Minibinder mutations at a helical site on VdeR

The site on VdeR, an efflux transporter transcriptional repressor from an unclassified Vibrio, poses a problem of mixed chemistry: aromatic and aliphatic side chains lie among acids, lysines and amides. A binder must cover the nonpolar surface while accommodating polar groups that are costly to remove from water. All structures and effects described here are computed, and none is measured.

Target sequence: FGSKEKIWQAVSDAMDEFLQNYMAGLINEMPENTPSNRKIYLFMVRMLAFALVNPPPVQMIADSIRQDDNALFDYFLKSKDEFAEIFTSIFAQYNSEFPEAQFDQWESKWQMLIFAHGAVSLAPMMQETWPDIADNREQLLIKHWELFNTIMATQFRIAKEDMIHPSKLEDIVIDMCCTIDEAVN

Starting binder sequence: SISRDLEIIYEIFRRLIRAFDDDDDDGRKSFDSFLPRLIPRSDLSSEMVRLIRKLKAEYLEFFSDS

Backbone model:
């Protein structure tokens, strides 16, 4: 309803604007002459690293889906469409340069979302998959990320020596410097 | 580590779920005490400043009319 909708839209807009600014920053860091397949590879693996280091965007979607009233999910789903232009731009460049091996941007987004949500929804199963590091969430996330890294490198034709392998996922996440100190006594 | 902007957005989100639950009076009371503590500062991202201002304006109006 009216003002309740405006409240939810304000929350959705804040998340969307943060994510849009983050993605633009990630692309702007890359040198102008970065090959288009490497640009997409880096974007995908660094976006997953961001989502794993910063769970709230994935958690909000998951919580929205679990509500008895699906209207909340529609607010956050609609907001996601507003920043699809960034995906469109980098995929359009790649697809024009590699017309024999095109990829659908929405399917690639789905691949990344599956891996991001898997780390939240299936967290206990990561411990079973890598029992030697079951008590180390950071290392579990790196193992999880490396599966995606291999998939993206294969998909976008990145040679093994050109892949990135951070020891900490935070090292490939841009620090968006605008943080809020709590203003509470 | 995790962005505090994202943590605050998510905390607002979770508290609003409770505040809008017609059968959860504690959720509304908790949010009423929480909202004044969100203070826009010059070091906040522009999206956080807009959220805080809009949230305060629209939340007060919504519950004042009921």
């Amino acid at each position: 309803f009216g003002s309740k909708e405006k409240i939810w839209q304000a929350v959705s807009d804040a998340m969307d604007e943060f994510l849009q600014n983050y993605m633009a920053g990630l692309i702007n860091e890359m040198p102008e002459n970065t090959p288009s397949n490497r640009k997409i590879y880096l974007f995908m693996v660094r976006m997953l690293a961001f989502a794993l280091v910063n769970p709230p965007p994935v958690q909000m979607i998951a919580d929205s889906i679990r509500q008895d009233d699906n209207a909340l999910f529609d607010y956050f789903l609609k907001s996601k469409d507003e920043f699809a232009e960034i995906f469109t731009s980098i995929f359009a460049q790649y697809n024009s340069e590699f017309p024999e091996a095109q990829f659908d941007q929405w399917e690639s987004k789905w691949q990344m979302l599956i891996f991001a949500h898997g780390a939240v929804s299936l967290a206990p199963m990561m411990q079973e998959t890598w029992p030697d590091i079951a008590d180390n969430r950071e290392q579990l996330l790196i193992k999880h990320w490396e599966l995606f890294n291999t998939i993206m490198a294969t998909q976008f034709r990145i040679a093994k020596e050109d892949m990135i392998h951070p020891s900490k996922l935070e090292d490939i996440v841009i620090d968006m410097c605008c943080t809020i100190d709590e203003a509470v006594n | 580590s995790i962005s505090r902007d994202l943590e605050i957005i998510y905390e607002i989100f979770r508290r609003l779920i409770r505040a809008f639950d017609d059968d959860d009076d504690d959720g509304r009371k908790s949010f009423d005490s929480f909202l004044p503590r969100l203070i826009p500062r010059s070091d906040l991202s522009s999206e956080m400043v807009r959220l805080i201002r809009k949230l305060k304006a629209e939340y007060l109006e919504f519950f004042s009319d009921s």

The 66-residue binder meets the target mainly through its first and third helices. Mutations always refer to the binder, and each design is made from, and compared with, the running best.

1. F13R is predicted to bind much more weakly than the starting design. In the first helix, F13 lies against target W8, M60, D63, L72 and F76. Arginine forms a salt bridge with target D63 and a hydrogen bond to target S64, but no longer reaches F76. The new polar bonds apparently cannot repay the cost of replacing an aromatic ring with a charge in largely nonpolar surroundings.

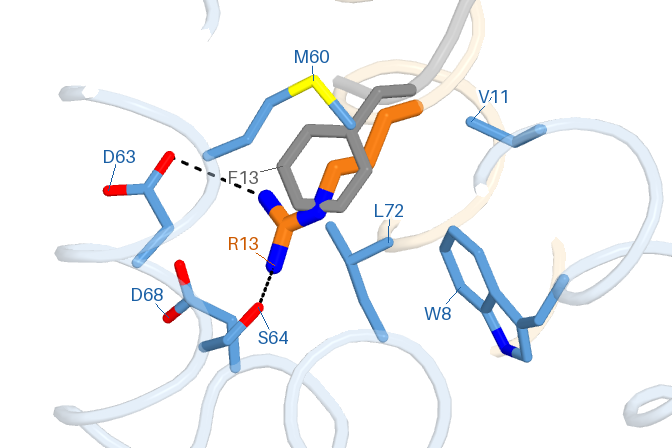
F13R, with the old side chain in gray, the new one in orange and target residues, including W8, M60, D63 and S64, in blue. Here and below, any dashes link polar atoms that lie close in one sampled model; the text goes by what most predictions agree on, which may be fewer bonds.

2. With F63V, predicted affinity rises. Neither phenylalanine nor valine makes a lasting target contact from this third-helix position, so the contacts do not explain the gain. An effect on the binder's own packing is possible. The design becomes the running best.

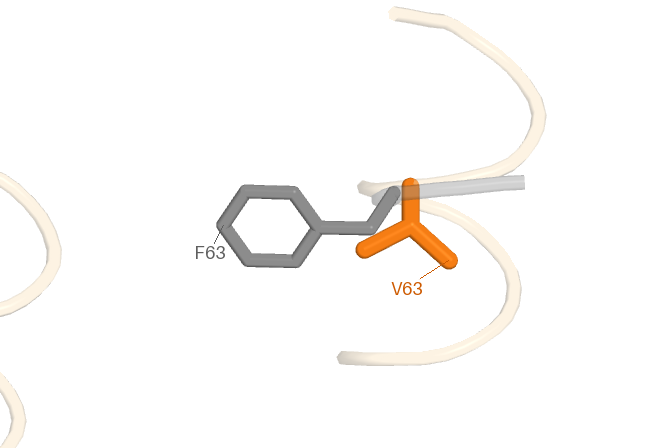
F63V, with no target residue near enough to be drawn.

3. F13A with E47Q lowers predicted affinity sharply, and neither is kept. Alanine still touches target W8 and M60 but loses D63 and F76. In the third helix, glutamine removes a negative charge beside target E17 and hydrogen-bonds to the backbone of target A14 instead of to target N21. The effects cannot be separated, although loss of the large ring is the likelier cause, given design 1.

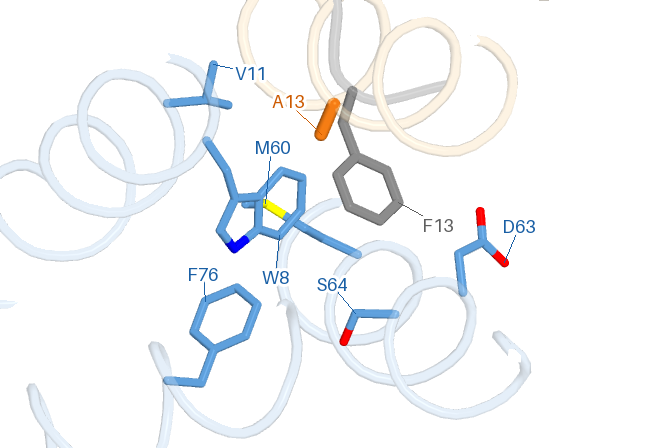
F13A, shown with target W8, V11, M60, D63 and F76.

4. D23G, Y59F and S66N together leave predicted affinity about level, and the running best stands. Positions 23 and 66 lie in loops and have no stable target contact before or after. F59 meets target I7 just as the tyrosine does, suggesting that the hydroxyl adds little.

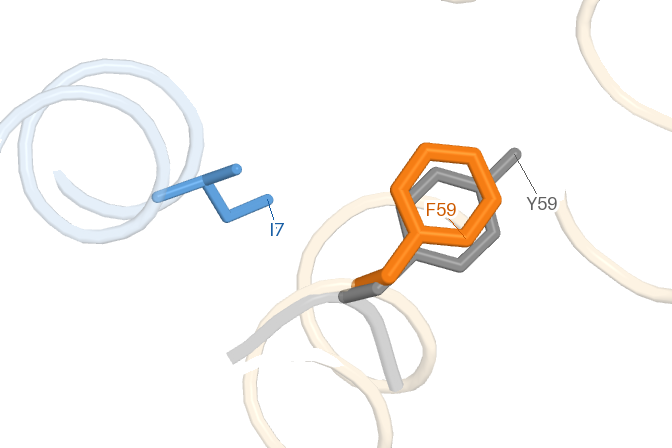
Y59F beside target I7.

5. K54Y makes no appreciable difference to predicted affinity and is not adopted. Lysine and tyrosine both rest against target A10 from the third helix. The ring finds no additional partner, and the small methyl group of A10 may be served equally well by the carbon chain of lysine.

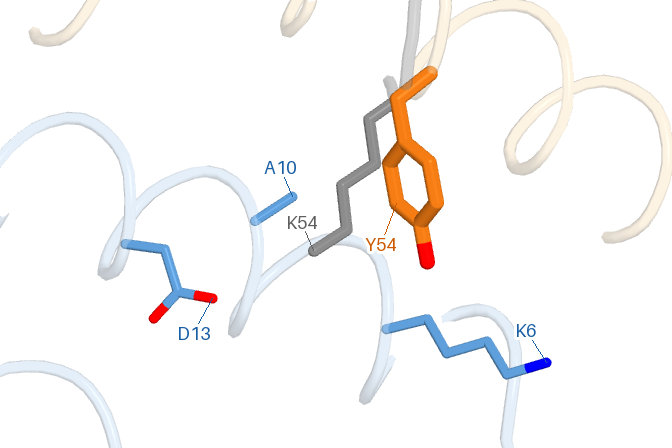
K54Y, shown with target K6, A10 and D13.

6. The I17H design is predicted to bind far more weakly and is discarded. I17, one helical turn beyond F13, touches target W8 and Q67. Histidine keeps both and adds target L72, while binder E47 loses its contacts with target E17 and N21. A flat, polar imidazole probably suits the surface beside W8 less well than an aliphatic group, despite reaching further.

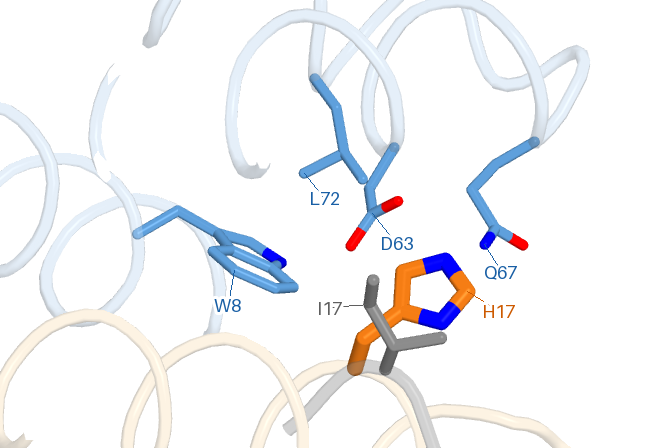
I17H among target W8, D63, Q67 and L72.

7. F20M causes a large fall in predicted affinity, so phenylalanine stays. F20 covers target K4, I7 and W8 from the far end of the first helix, whereas methionine reaches only K4 and W8. Nonpolar character alone seems insufficient here: a broad, rigid ring may span this patch in a way that a flexible chain cannot.

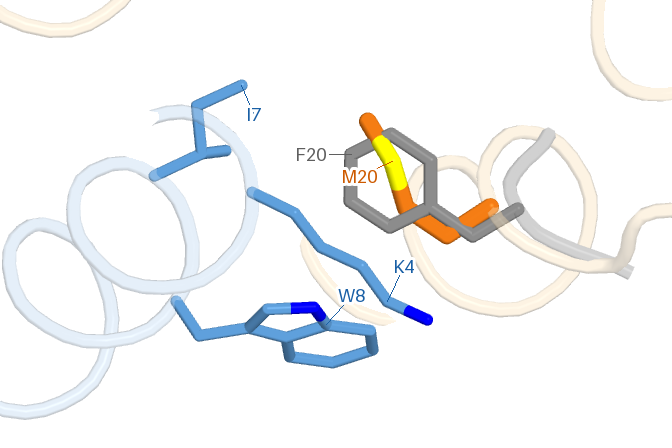
F20M, shown with target K4, I7 and W8.

8. Combining F20E and R50Y gives much weaker predicted binding, and the pair is dropped. The model cannot place this binder reliably, so its new contacts are unknown. The mutations remove both the ring that covers target K4, I7 and W8 and the salt bridge from binder R50 to target E17. Design 7 suggests that losing F20 could be enough, leaving the value of R50 unresolved.

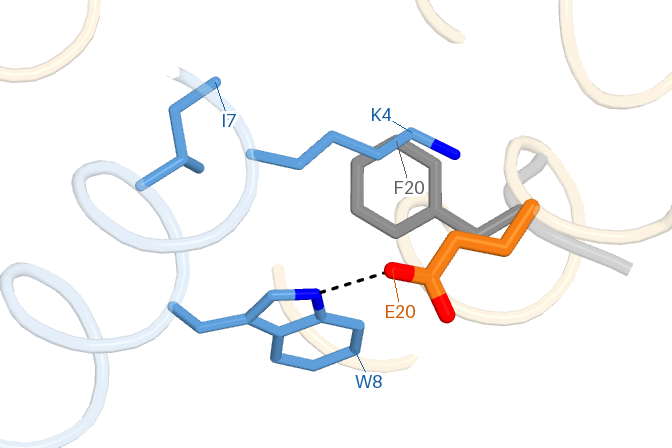
F20E, shown with target K4, I7 and W8.

9. Predicted affinity is essentially unchanged by D5N with D65E, and neither is carried forward. Asparagine preserves the contact of binder position 5 with target F18. At the end of the third helix, the longer glutamate trades a contact with target F1 for a hydrogen bond to target S3, with no evident net benefit from the pair.

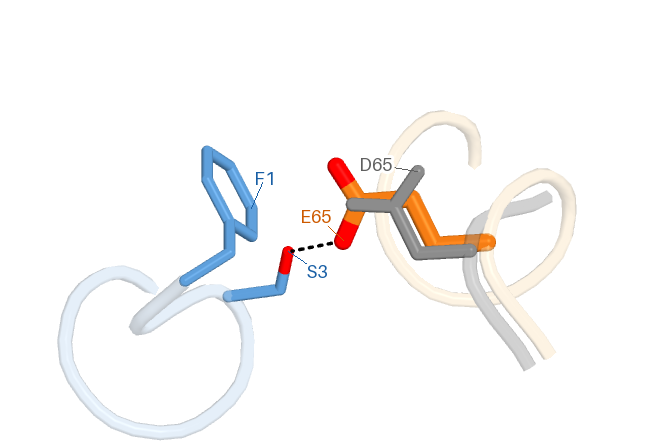
D65E near target F1 and S3.

10. L6F is predicted to bind more weakly, so leucine is retained. L6, early in the first helix, sits in a pocket lined by target M15, F18, F50, N54, P56 and P57. Phenylalanine touches the same residues, so no missing partner accounts for the decline. The pocket plausibly fits a branched leucine better than a larger, flat ring.

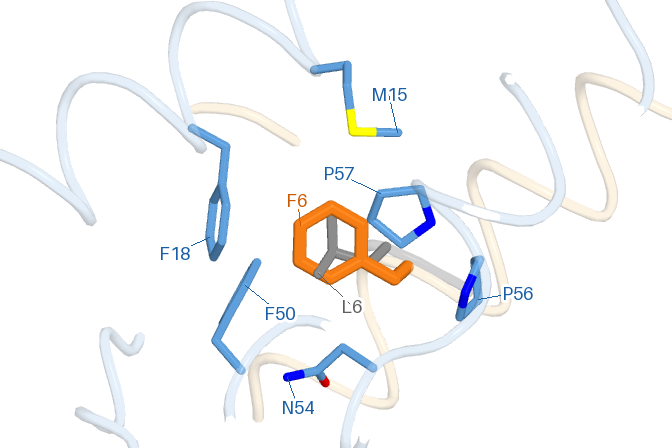
L6F among target M15, F18, F50, N54, P56 and P57.

11. Y10L with L51M is predicted to bind about as tightly as the running best, which remains in place. L10 keeps the tyrosine's contacts with target P56, Q59 and M60 but cannot hydrogen-bond to target D63, which instead forms a salt bridge with binder R14. M51 retains target A14 and loses A10 and V11. The tyrosine's hydrogen bond thus appears dispensable here, perhaps because R14 compensates.

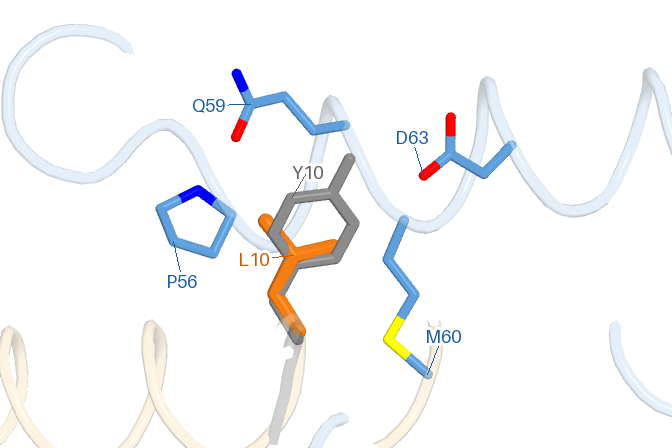
Y10L, shown with target P56, Q59, M60 and D63.

12. For Y10W with E58A, predicted affinity falls steeply, and both are set aside. Tryptophan preserves the contacts with target P56, Q59 and M60 and the hydrogen bond to D63. In the third helix, A58 still touches target K6 and also meets I7. These contacts do not account for the drop. The bulk of the indole or the loss of an acid near K6 could contribute, but neither is tested alone.

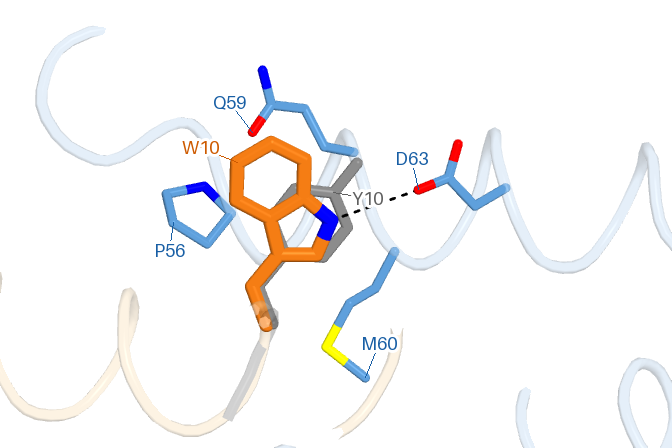
Y10W, shown with target P56, Q59, M60 and D63.

13. L16G is predicted to bind much more weakly and is not retained. L16 lies against target I7 and W8, while glycine only grazes W8. The mutation probably leaves nonpolar surface uncovered between binder F13 and F20, and glycine may also loosen the helix that carries both rings.

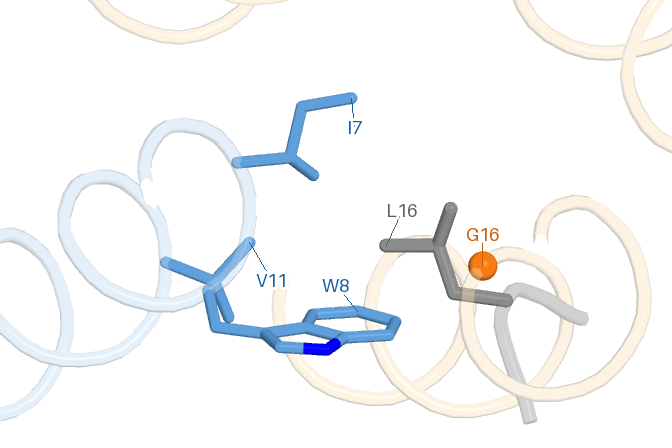
L16G, shown with target I7, W8 and V11.

14. I17V with E47V is predicted to bind more tightly, and both enter the running best. V17 stays against target W8 but no longer reaches Q67. V47 gives up the hydrogen bond to target N21, keeps contact with E17 and F18, and adds A14. It also removes the like-charge pairing with target E17. Relief of that repulsion and better nonpolar packing offer a plausible explanation, although neither mutation is isolated.

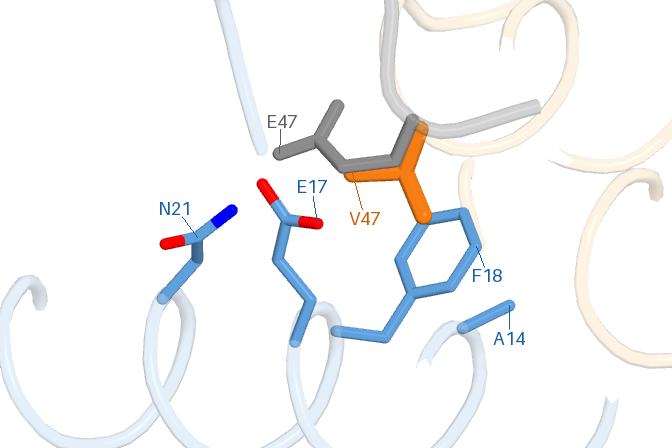
E47V among target A14, E17, F18 and N21.

15. V17I, E58L and D65E together raise predicted affinity, and all are kept. The restored isoleucine regains target Q67. L58 contacts target I7 as well as K6, and E65 hydrogen-bonds to target S3, which the aspartate only brushes. Leucine may cover I7 more fully than the alanine of design 12, but the credit cannot be divided. D65E brings no clear gain alongside D5N in design 9.

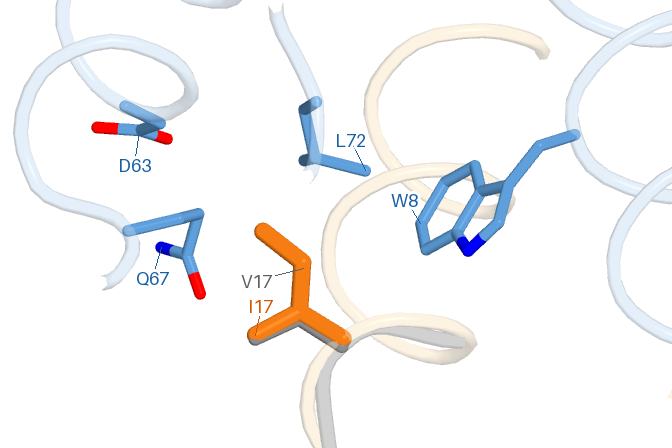
V17I, shown with target W8, D63, Q67 and L72.

Design 15 is the best overall. It differs from the start by E47V, E58L, F63V and D65E, and is predicted to bind far more tightly, through a confidently modelled interface.

Final binder sequence: SISRDLEIIYEIFRRLIRAFDDDDDDGRKSFDSFLPRLIPRSDLSSVMVRLIRKLKALYLEFVSES

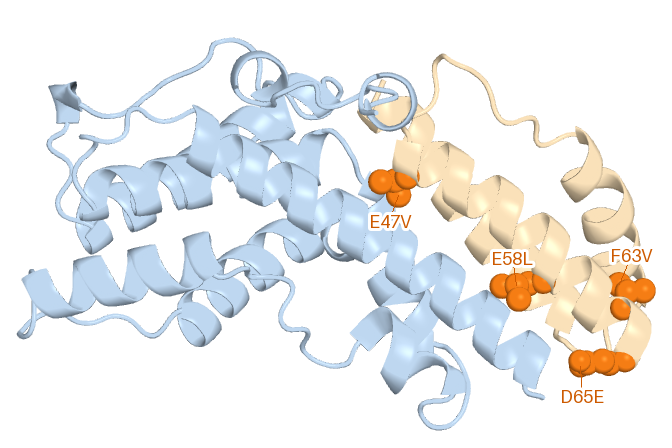
The final complex, with the target in pale blue, the binder in pale orange and side chains that differ from the start as orange spheres.

The predictions favor a binder whose first helix presents a closely fitted nonpolar face. They call for phenylalanine at position 13, against target W8, M60 and F76, and at position 20, across target K4, I7 and W8. Between these rings they favor leucine at 16 and a branched aliphatic residue at 17. Leucine suits position 6, in the pocket by target M15 and F18, while position 10 appears to accept tyrosine or leucine.

On the third helix, the favored designs carry valine at 47, beside target A14, E17 and F18, and leucine at 58, beside target K6 and I7, although both are supported only in combination with other mutations. Valine is also preferred at 63, without direct target contact. The changes to avoid are a charge at 13, histidine at 17, glycine at 16, loss of the ring at 20, a bulky ring at 6 and probably an acid facing target E17. In these predictions, added polar bonds do not make up for disturbing the nonpolar contacts around target W8.